The target was a bacterial YdhG-like domain-containing protein.

Target sequence: MNSLNPEVTIFLDSLNHPLRFEIQLLREIILGSSKGLNENIKWNGPNYTFQDADRITMKIQPPKQIQLIFHRGAKKLEQPKQKLIQTDSKLLVWKENDRAIAGFKNMEDIKAAQEELKEIVIKWIEQSSE

Starting antibody Fv, numbered sequentially along each chain: VH: QVQLQESGPGLVKPSETLSLTCTVSGFSISGEWWHWVRQAPGKGLEWLGVIRRSGSTKYNTPFTSRLTISVDTSKNQFSLKLSSVTAADTAVYYCARGDAITLGHWGQGTLVTVSS VL: EIVLTQSPDFQSVTPKEKVTITCRASQSKRVLIHWYQQKPDQSPKLLIKHADLLESGIPSRFSGSGSGTDFTLTINSLEAEDAATYYCQQFNKPRFTFGQGTKLEIK

Folding the sequences together gives this model.
């Protein structure tokens, strides 16, 4: 498992976020899914890269829920003909074929989805790389 | 149960074009990443290139001037053409289904010999 | 270009031994290693992806580890059927790269 980025930890600790423990578990699940992932801060939240490409962004504001945004970065790419990953999961709300969102309101939601989320993270980086 | 099967001539003369087809069964070709890899006798694996679901291709640098990969979705097939072959192109040729970073399903391979 | 160098090239091994194969990348920039097994006269088979993720159906005696430039495939309690050539592989856009292979033979 890749180590949590201390800069992200310091950033999160400064926020007094009501879902700080939920954020922590999500960070661990994402980084624990693949050794290819790295963590930084982007768009005012935790952000996850594969080979320096932005792939997963954690939206933590407003603080009533946490959203994981699965994407291929800020630069618009040619839209795939189908959803980037094929999954039976109901975790994802698709906005485009290469953009999907998973929302979590509490610790119970995250724990119940943990294995499913790991599979989604792995598949995302496998299918989103150039 | 995805199955991939390479087909084409086992013997090709020098300077001619090596042409192979991979027939895919058990899965639709239009949604995936389709690779060609070769292995010279007694040697290691060499990636040749990929064609993506969009029809776009990426080729390994040494082959960019000689290699063409194409797809025929109506036949659920993708193909390899390698022009101006020499004895150095003698190898077992594999087609493979993968994603952008790994190759999870492989054909059985077909030996192509380049000889006069 | 990233070159993958495996060690050893060849190893003669005894059943039930622990076997370690290494793969070193020529650069440390965002390298992630995947491992394949190729038995004699067979196609390669993906064993381990993302350095340490075991593929479905692969025996638990296989494991992967490493980061940076140094990666390891370990076989705990080797079995006769594990006689094969093992390859490491990485992708850094636009190219897939394989190591030269490590051949294991059973004594």
């Amino acid at each position: 498992m890749n180590s949590l980025n201390p800069e992200v930890t310091i950033f999160l600790d400064s926020l007094n976020h009501p879902l700080r423990f939920e954020i922590q578990l999500l960070r661990e699940i994402i980084l624990g899914s693949s050794k290819g992932l790295n963590e930084n801060i982007k768009w005012n939240g935790p952000n996850y890269t594969f080979q320096d490409a932005d792939r997963i962004t954690m939206k933590i504001q407003p603080p009533k829920q946490i959203q994981l945004i699965f994407h291929r970065g800020a630069k618009k790419l040619e839209q795939p003909k189908q959803k980037l990953i094929q999954t039976d999961s109901k975790l994802l709300v698709w906005k485009e074929n290469d953009r999907a969102i998973a929302g979590f309101k509490n610790m119970e939601d995250i724990k119940a989805a943990q294995e499913e989320l790991k599979e989604i993270v792995i598949k995302w980086i496998e299918q989103s790389s150039e | 149960q995805v199955q991939l099967q390479e087909s084409g001539p086992g013997l090709v003369k020098p300077s001619e074009t090596l042409s192979l087809t991979c027939t895919v069964s058990g899965f639709s070709i239009s949604g995936e990443w389709w690779h060609w890899v070769r292995q010279a006798p007694g040697k290691g694996l060499e990636w040749l290139g990929v064609i993506r679901r969009s029809g776009s291709t990426k080729y390994n640098t040494p082959f960019t001037s000689r290699l063409t990969i194409s797809v025929d979705t109506s036949k659920n097939q993708f193909s390899l053409k390698l022009s101006s072959v020499t004895a150095a192109d003698t190898a077992v040729y594999y087609c493979a289904r993968g994603d952008a970073i790994t190759l999870g399903h492989w054909g059985q391979g077909t030996l192509v010999t380049v000889s006069s | 270009e990233i070159v993958l160098t495996q060690s050893p090239d060849f190893q003669s091994v005894t059943p039930k031994e622990k076997v370690t194969i290494t793969c070193r990348a020529s650069q440390s920039k965002r390298v992630l290693i995947h491992w394949y097994q190729q038995k004699p006269d067979q196609s390669p088979k993906l064993l381990i992806k993302h350095a340490d993720l075991l593929e479905s159906g692969i025996p638990s005696r296989f494991s992967g580890s490493g980061s940076g430039t140094d990666f390891t495939l370990t076989i705990n309690s080797l079995e006769a059927e594990d006689a094969a050539t093992y390859y490491c592989q990485q992708f850094n856009k636009p190219r897939f790269t394989f190591g030269q292979g490590t051949k294991l033979e059973i004594k």

All structures and binding effects described here were computed and would need to be confirmed by experiment.

## Heavy D99L

With the starting design as the template, heavy D99L was predicted to diminish binding. Heavy Asp99, in CDR-H3, had rested against target Glu126 despite their shared negative charge. Leucine kept the contact without the repulsion, but neighbouring heavy Ala100 lost its backbone hydrogen bond to Glu126. Heavy Arg52 also lost a salt bridge to target Glu130, and light Arg30 a hydrogen bond to target Gln51. The aspartate may therefore have helped to position the loop.

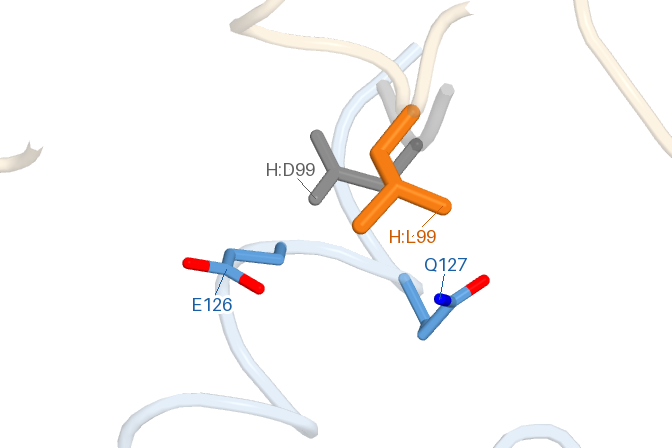
Heavy D99L beside target Glu126 and Gln127, with the old side chain in gray, the new one in orange and target residues in blue. Here and below, any dashes link polar atoms that lie close in one sampled model; a bond that most other predictions lack is treated as absent in the text.

## Heavy A100G

The modelled interaction became much weaker with heavy A100G. In the template, this CDR-H3 alanine lay against target Ser129 and formed a main-chain hydrogen bond with target Glu126. The mutant could not be placed reliably on the target, leaving its contacts unknown. Glycine removes a methyl group and frees the backbone, which this template may have had too little support elsewhere to tolerate.

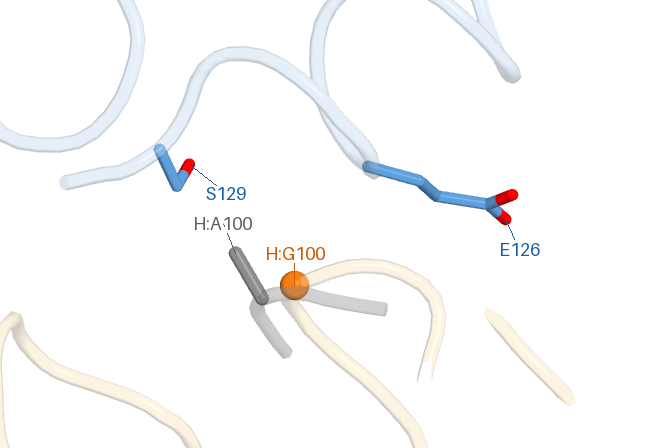
Heavy A100G laid onto the template's pose, with target Glu126 and Ser129.

## Light L32H

Light L32H was expected to reduce affinity sharply. The CDR-L1 leucine had covered a patch formed by target Lys35, Gly36 and Phe50, whereas no dependable binding arrangement emerged with histidine. A rigid, polar ring was plausibly a poor match for this largely nonpolar contact.

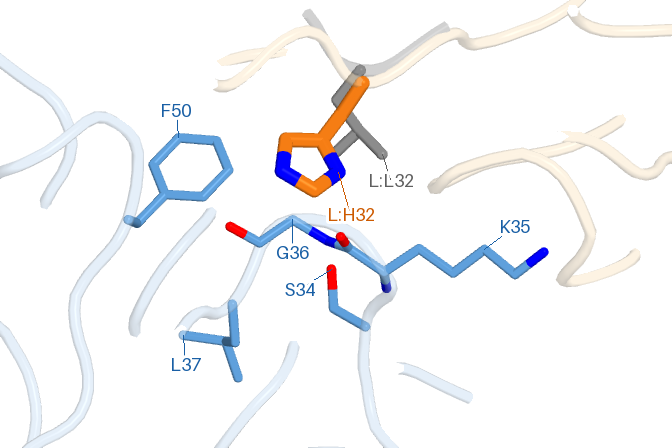
Light L32H superimposed on the template's pose, with target Ser34, Lys35, Gly36, Leu37 and Phe50.

## Light L53P

Light L53P was predicted to diminish binding greatly. Light Leu53, in CDR-L2, had made a hydrophobic contact with Ile122 on a target helix, and the mutant's position on the target was uncertain. Proline restricts the backbone and lacks an amide hydrogen, so it may have distorted a loop that also held target Ser34 and Lys35.

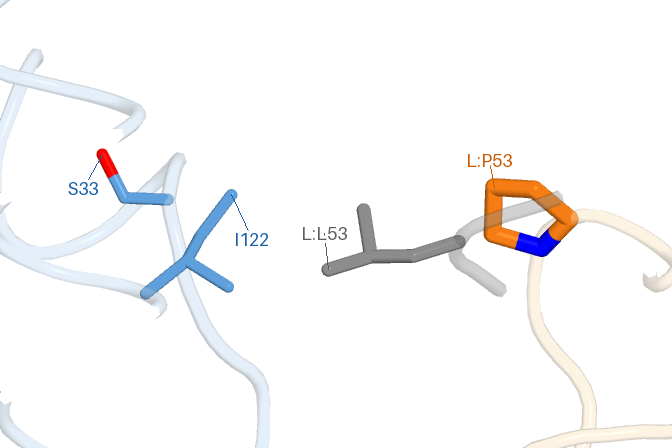
Light L53P near target Ser33 and Ile122.

## Heavy R52K

Heavy R52K left predicted binding essentially unchanged, and the template kept its arginine. Lysine preserved the salt bridge from this CDR-H2 position to target Glu130 and also lay against that residue. Either positively charged side chain appeared to serve.

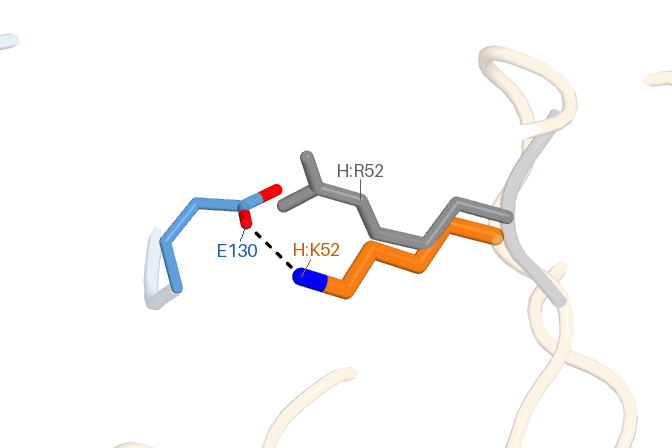
Heavy R52K next to target Glu130.

## Light A51V

Light A51V was expected to enhance affinity, and this mutant became the template. Alanine at this CDR-L2 position had only grazed target Lys35, while the larger valine settled against it, probably benefiting from the lysine's long hydrocarbon stem. Elsewhere, heavy Arg53 gained a hydrogen bond to the backbone of target Leu84, and light His50 packed more closely with target Glu126, although heavy Arg52 lost its salt bridge to target Glu130.

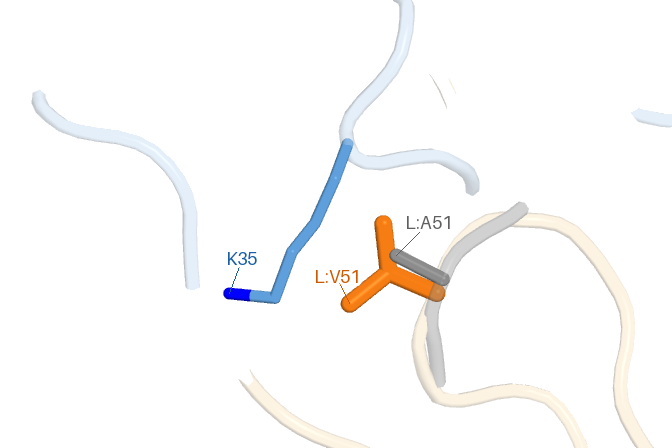
Light A51V alongside target Lys35.

## Light L53N

With light L53N, the modelled interaction grew weaker. Asparagine exchanged the leucine's contact with target Ile122 for a hydrogen bond to the backbone of target Ser33, and the contacts just gained by heavy Arg53 and light His50 disappeared. Together with the proline mutant, this suggested that the position was best served by a nonpolar side chain long enough to reach Ile122.

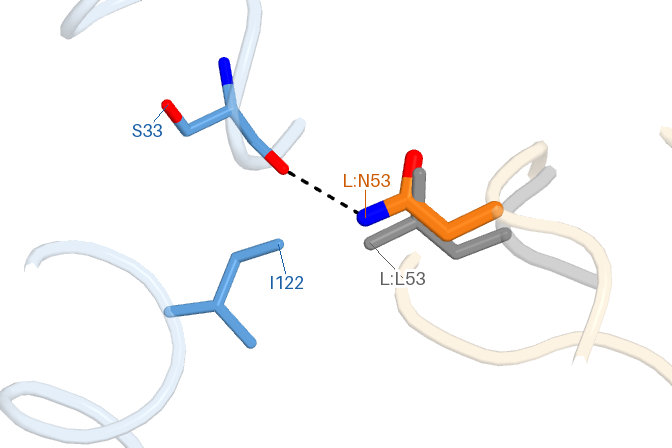
Light L53N with target Ser33 and Ile122.

## Light P94G

Light P94G was predicted to boost binding and was carried forward. The CDR-L3 proline had made no consistent contact, whereas glycine formed a main-chain hydrogen bond with target Glu130. Heavy Arg52 also came to lie against Glu130, and light Phe91 against target Ser129. Glycine's flexibility and free amide hydrogen probably helped the loop accommodate the end of the target chain.

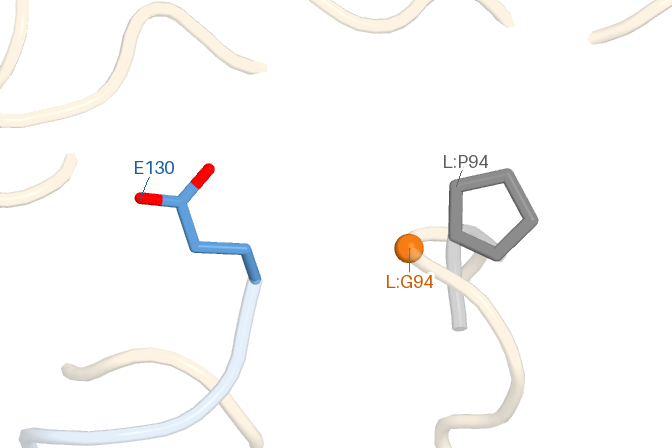
Light P94G beside target Glu130.

## Light R30G

Expected affinity hardly moved with light R30G, which was not adopted. The CDR-L1 arginine had touched target Gln51 and Asp52 and formed a salt bridge with the latter. Glycine retained only the backbone hydrogen bond to Gln51. However, light Lys29 took over the salt bridge and light His50 made contact with target Ile125, which may have offset the loss.

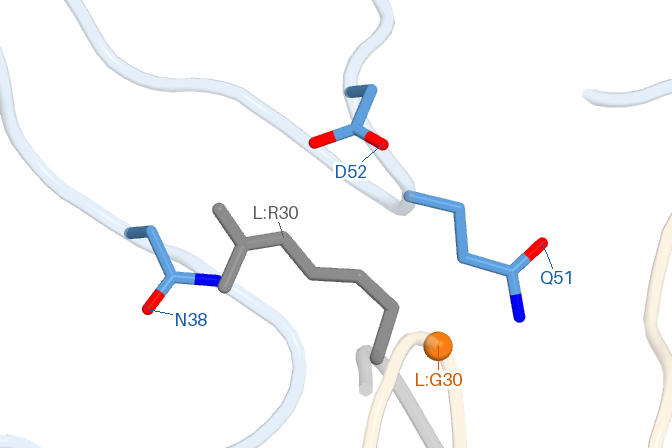
Light R30G near target Asn38, Gln51 and Asp52.

## Heavy A100G in a later template

In the template carrying light A51V+P94G, heavy A100G made little difference to the modelled interaction and was not kept. Glycine gave up the hydrogen bond to target Glu126 and the packing with target Ser129, only brushing both residues. Heavy Arg52 lost its packing with target Glu130, while light His50 gained contact with target Ile125. These contacts did not explain the contrast with the earlier A100G mutant. The two light-chain mutations may have made the interface more tolerant, but their contributions were not separated.

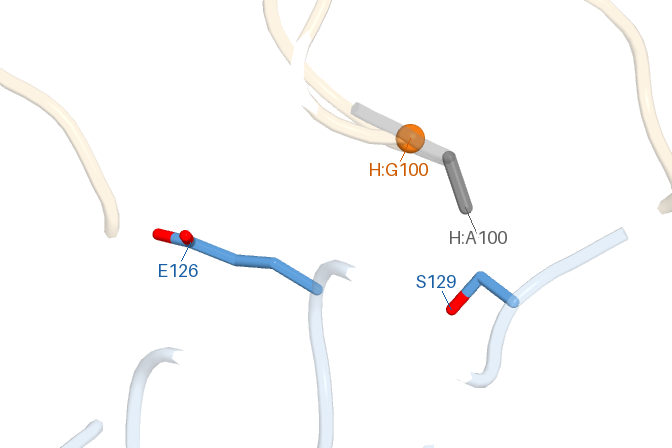
Heavy A100G with target Glu126 and Ser129.

## Heavy R53A

Heavy R53A was expected to reduce affinity. From CDR-H2, the arginine had formed hydrogen bonds with target Gln127 and the backbone of target Leu84, whereas alanine made no lasting contact. Heavy Arg52 also ceased to pack with target Glu130. Light His50 gained contact with target Ile125, but this apparently could not replace a long hydrogen-bond donor linking two segments of the target.

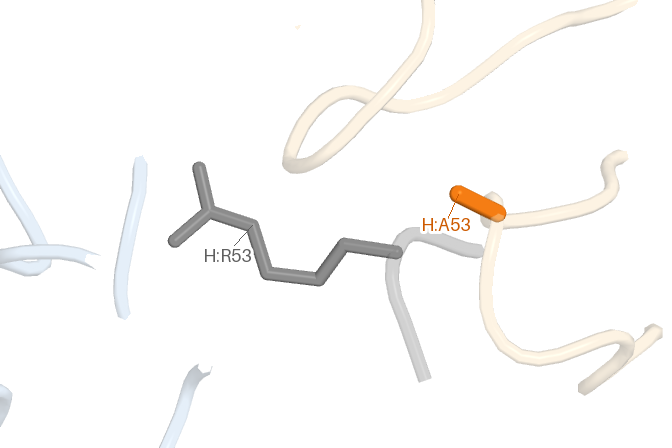
Heavy R53A, with the template laid onto the mutant's pose and no target residue close enough to be drawn.

## Heavy W33R

The modelled interaction grew stronger with heavy W33R, which entered the template. The CDR-H1 tryptophan had simply leaned on target Gln127. Arginine instead hydrogen-bonded to that side chain and to the backbones of target Gln127 and Ser129, while light His50 regained contact with target Ile125. A flexible, positive donor probably suited this polar, acidic end of the target better than an aromatic ring.

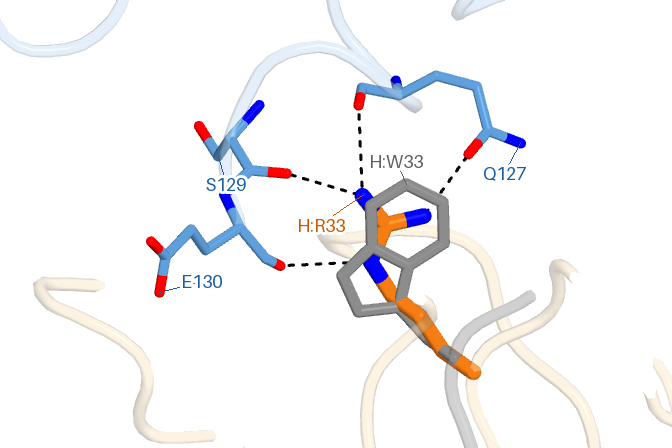
Heavy W33R among target Gln127, Ser129 and Glu130.

## Heavy D99Y

Heavy D99Y was predicted to diminish binding. Unlike the aspartate, which sat against target Glu126, tyrosine only skimmed that residue and target Gln127. Heavy Ala100 came to rest on Glu126 but lost its hydrogen bond there and its contact with target Ser129, and light Lys49 no longer packed with Glu126. Both replacements of heavy Asp99 thus broke the same neighbouring hydrogen bond, suggesting that loop geometry mattered more than relief of charge repulsion.

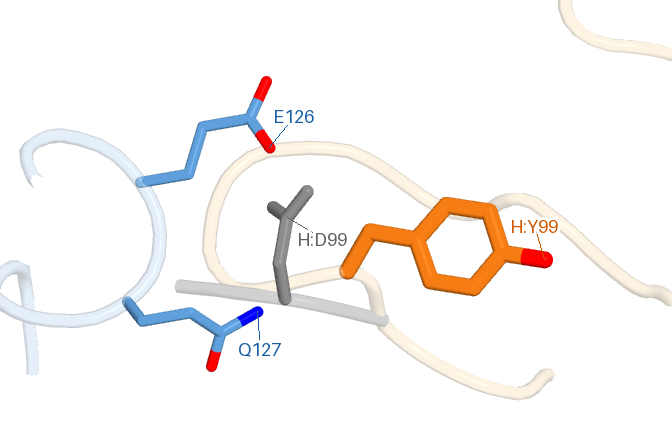
Heavy D99Y beside target Glu126 and Gln127.

## Heavy R33Q

Heavy R33Q weakened the modelled interaction, so arginine was retained. Glutamine made only marginal contact with target Ser129 and reproduced none of the hydrogen bonds to that residue or target Gln127. Polarity alone seemed insufficient, and the position probably depended on arginine's reach, its charge or both.

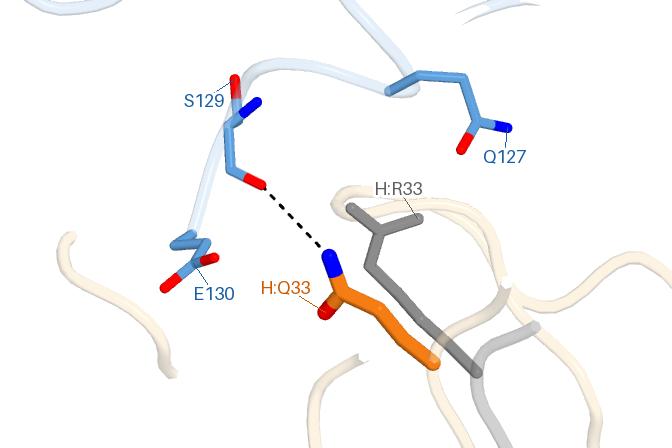
Heavy R33Q with target Gln127, Ser129 and Glu130.

## Light F91Y

Light F91Y was expected to leave affinity much as it was, and the template kept phenylalanine. Tyrosine at this CDR-L3 position preserved the backbone hydrogen bond to target Gln51 and the contact with target Ser129, and added packing with Gln51. The hydroxyl appeared to be accommodated without offering a clear advantage.

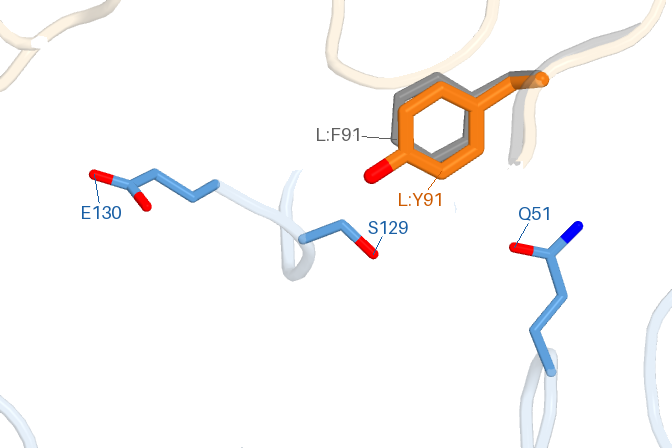
Light F91Y near target Gln51, Ser129 and Glu130.

## The final design and the target's preferences

The best design combined heavy W33R with light A51V+P94G and was predicted to bind far more strongly than the starting antibody, with a confidently modelled interface.

Final sequence: VH: QVQLQESGPGLVKPSETLSLTCTVSGFSISGERWHWVRQAPGKGLEWLGVIRRSGSTKYNTPFTSRLTISVDTSKNQFSLKLSSVTAADTAVYYCARGDAITLGHWGQGTLVTVSS VL: EIVLTQSPDFQSVTPKEKVTITCRASQSKRVLIHWYQQKPDQSPKLLIKHVDLLESGIPSRFSGSGSGTDFTLTINSLEAEDAATYYCQQFNKGRFTFGQGTKLEIK

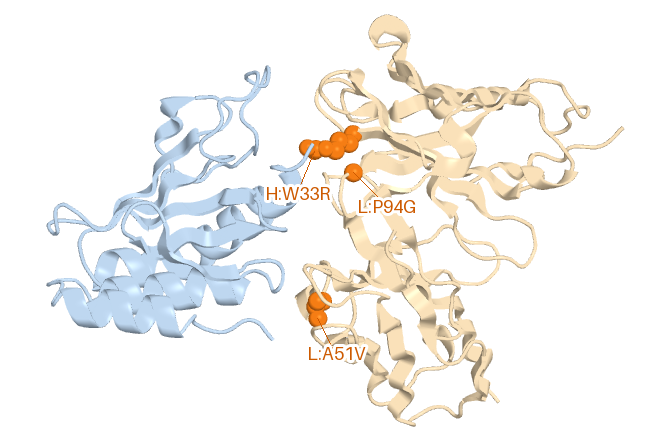
The whole final complex, with the target in pale blue, the binder in pale orange and side chains that differ from the start as orange spheres.

The predictions favored a binder that met the target's acidic end, from Glu126 to Glu130, with long, positive side chains. These were arginines at heavy 33 and 53, either arginine or lysine at heavy 52, and the unvaried light Lys49. Light His50 and heavy Asp99, Ala100 and Ile101 completed the contacts around target Glu126. Glycine was preferred to proline at light 94, although its hydrogen bond was not a steady feature of the final complex.

Elsewhere, the models favored nonpolar packing, with light Leu32 against target Lys35, Gly36 and Phe50, light Val51 against target Lys35, and light Leu53 against target Ile122. Light Asp52 supplied the countercharge to that lysine. Light 30 and 91, which held target Gln51 through their backbones, tolerated glycine and tyrosine respectively.

The predictions argued against polar replacements for the two light-chain leucines, proline at light 53, shorter neutral residues at heavy 33 or 53, and bulky substitutes for heavy Asp99, however unfavorable its charge looked. Alanine remained the safer choice at heavy 100, where the predicted cost of glycine ranged from negligible to severe depending on the template.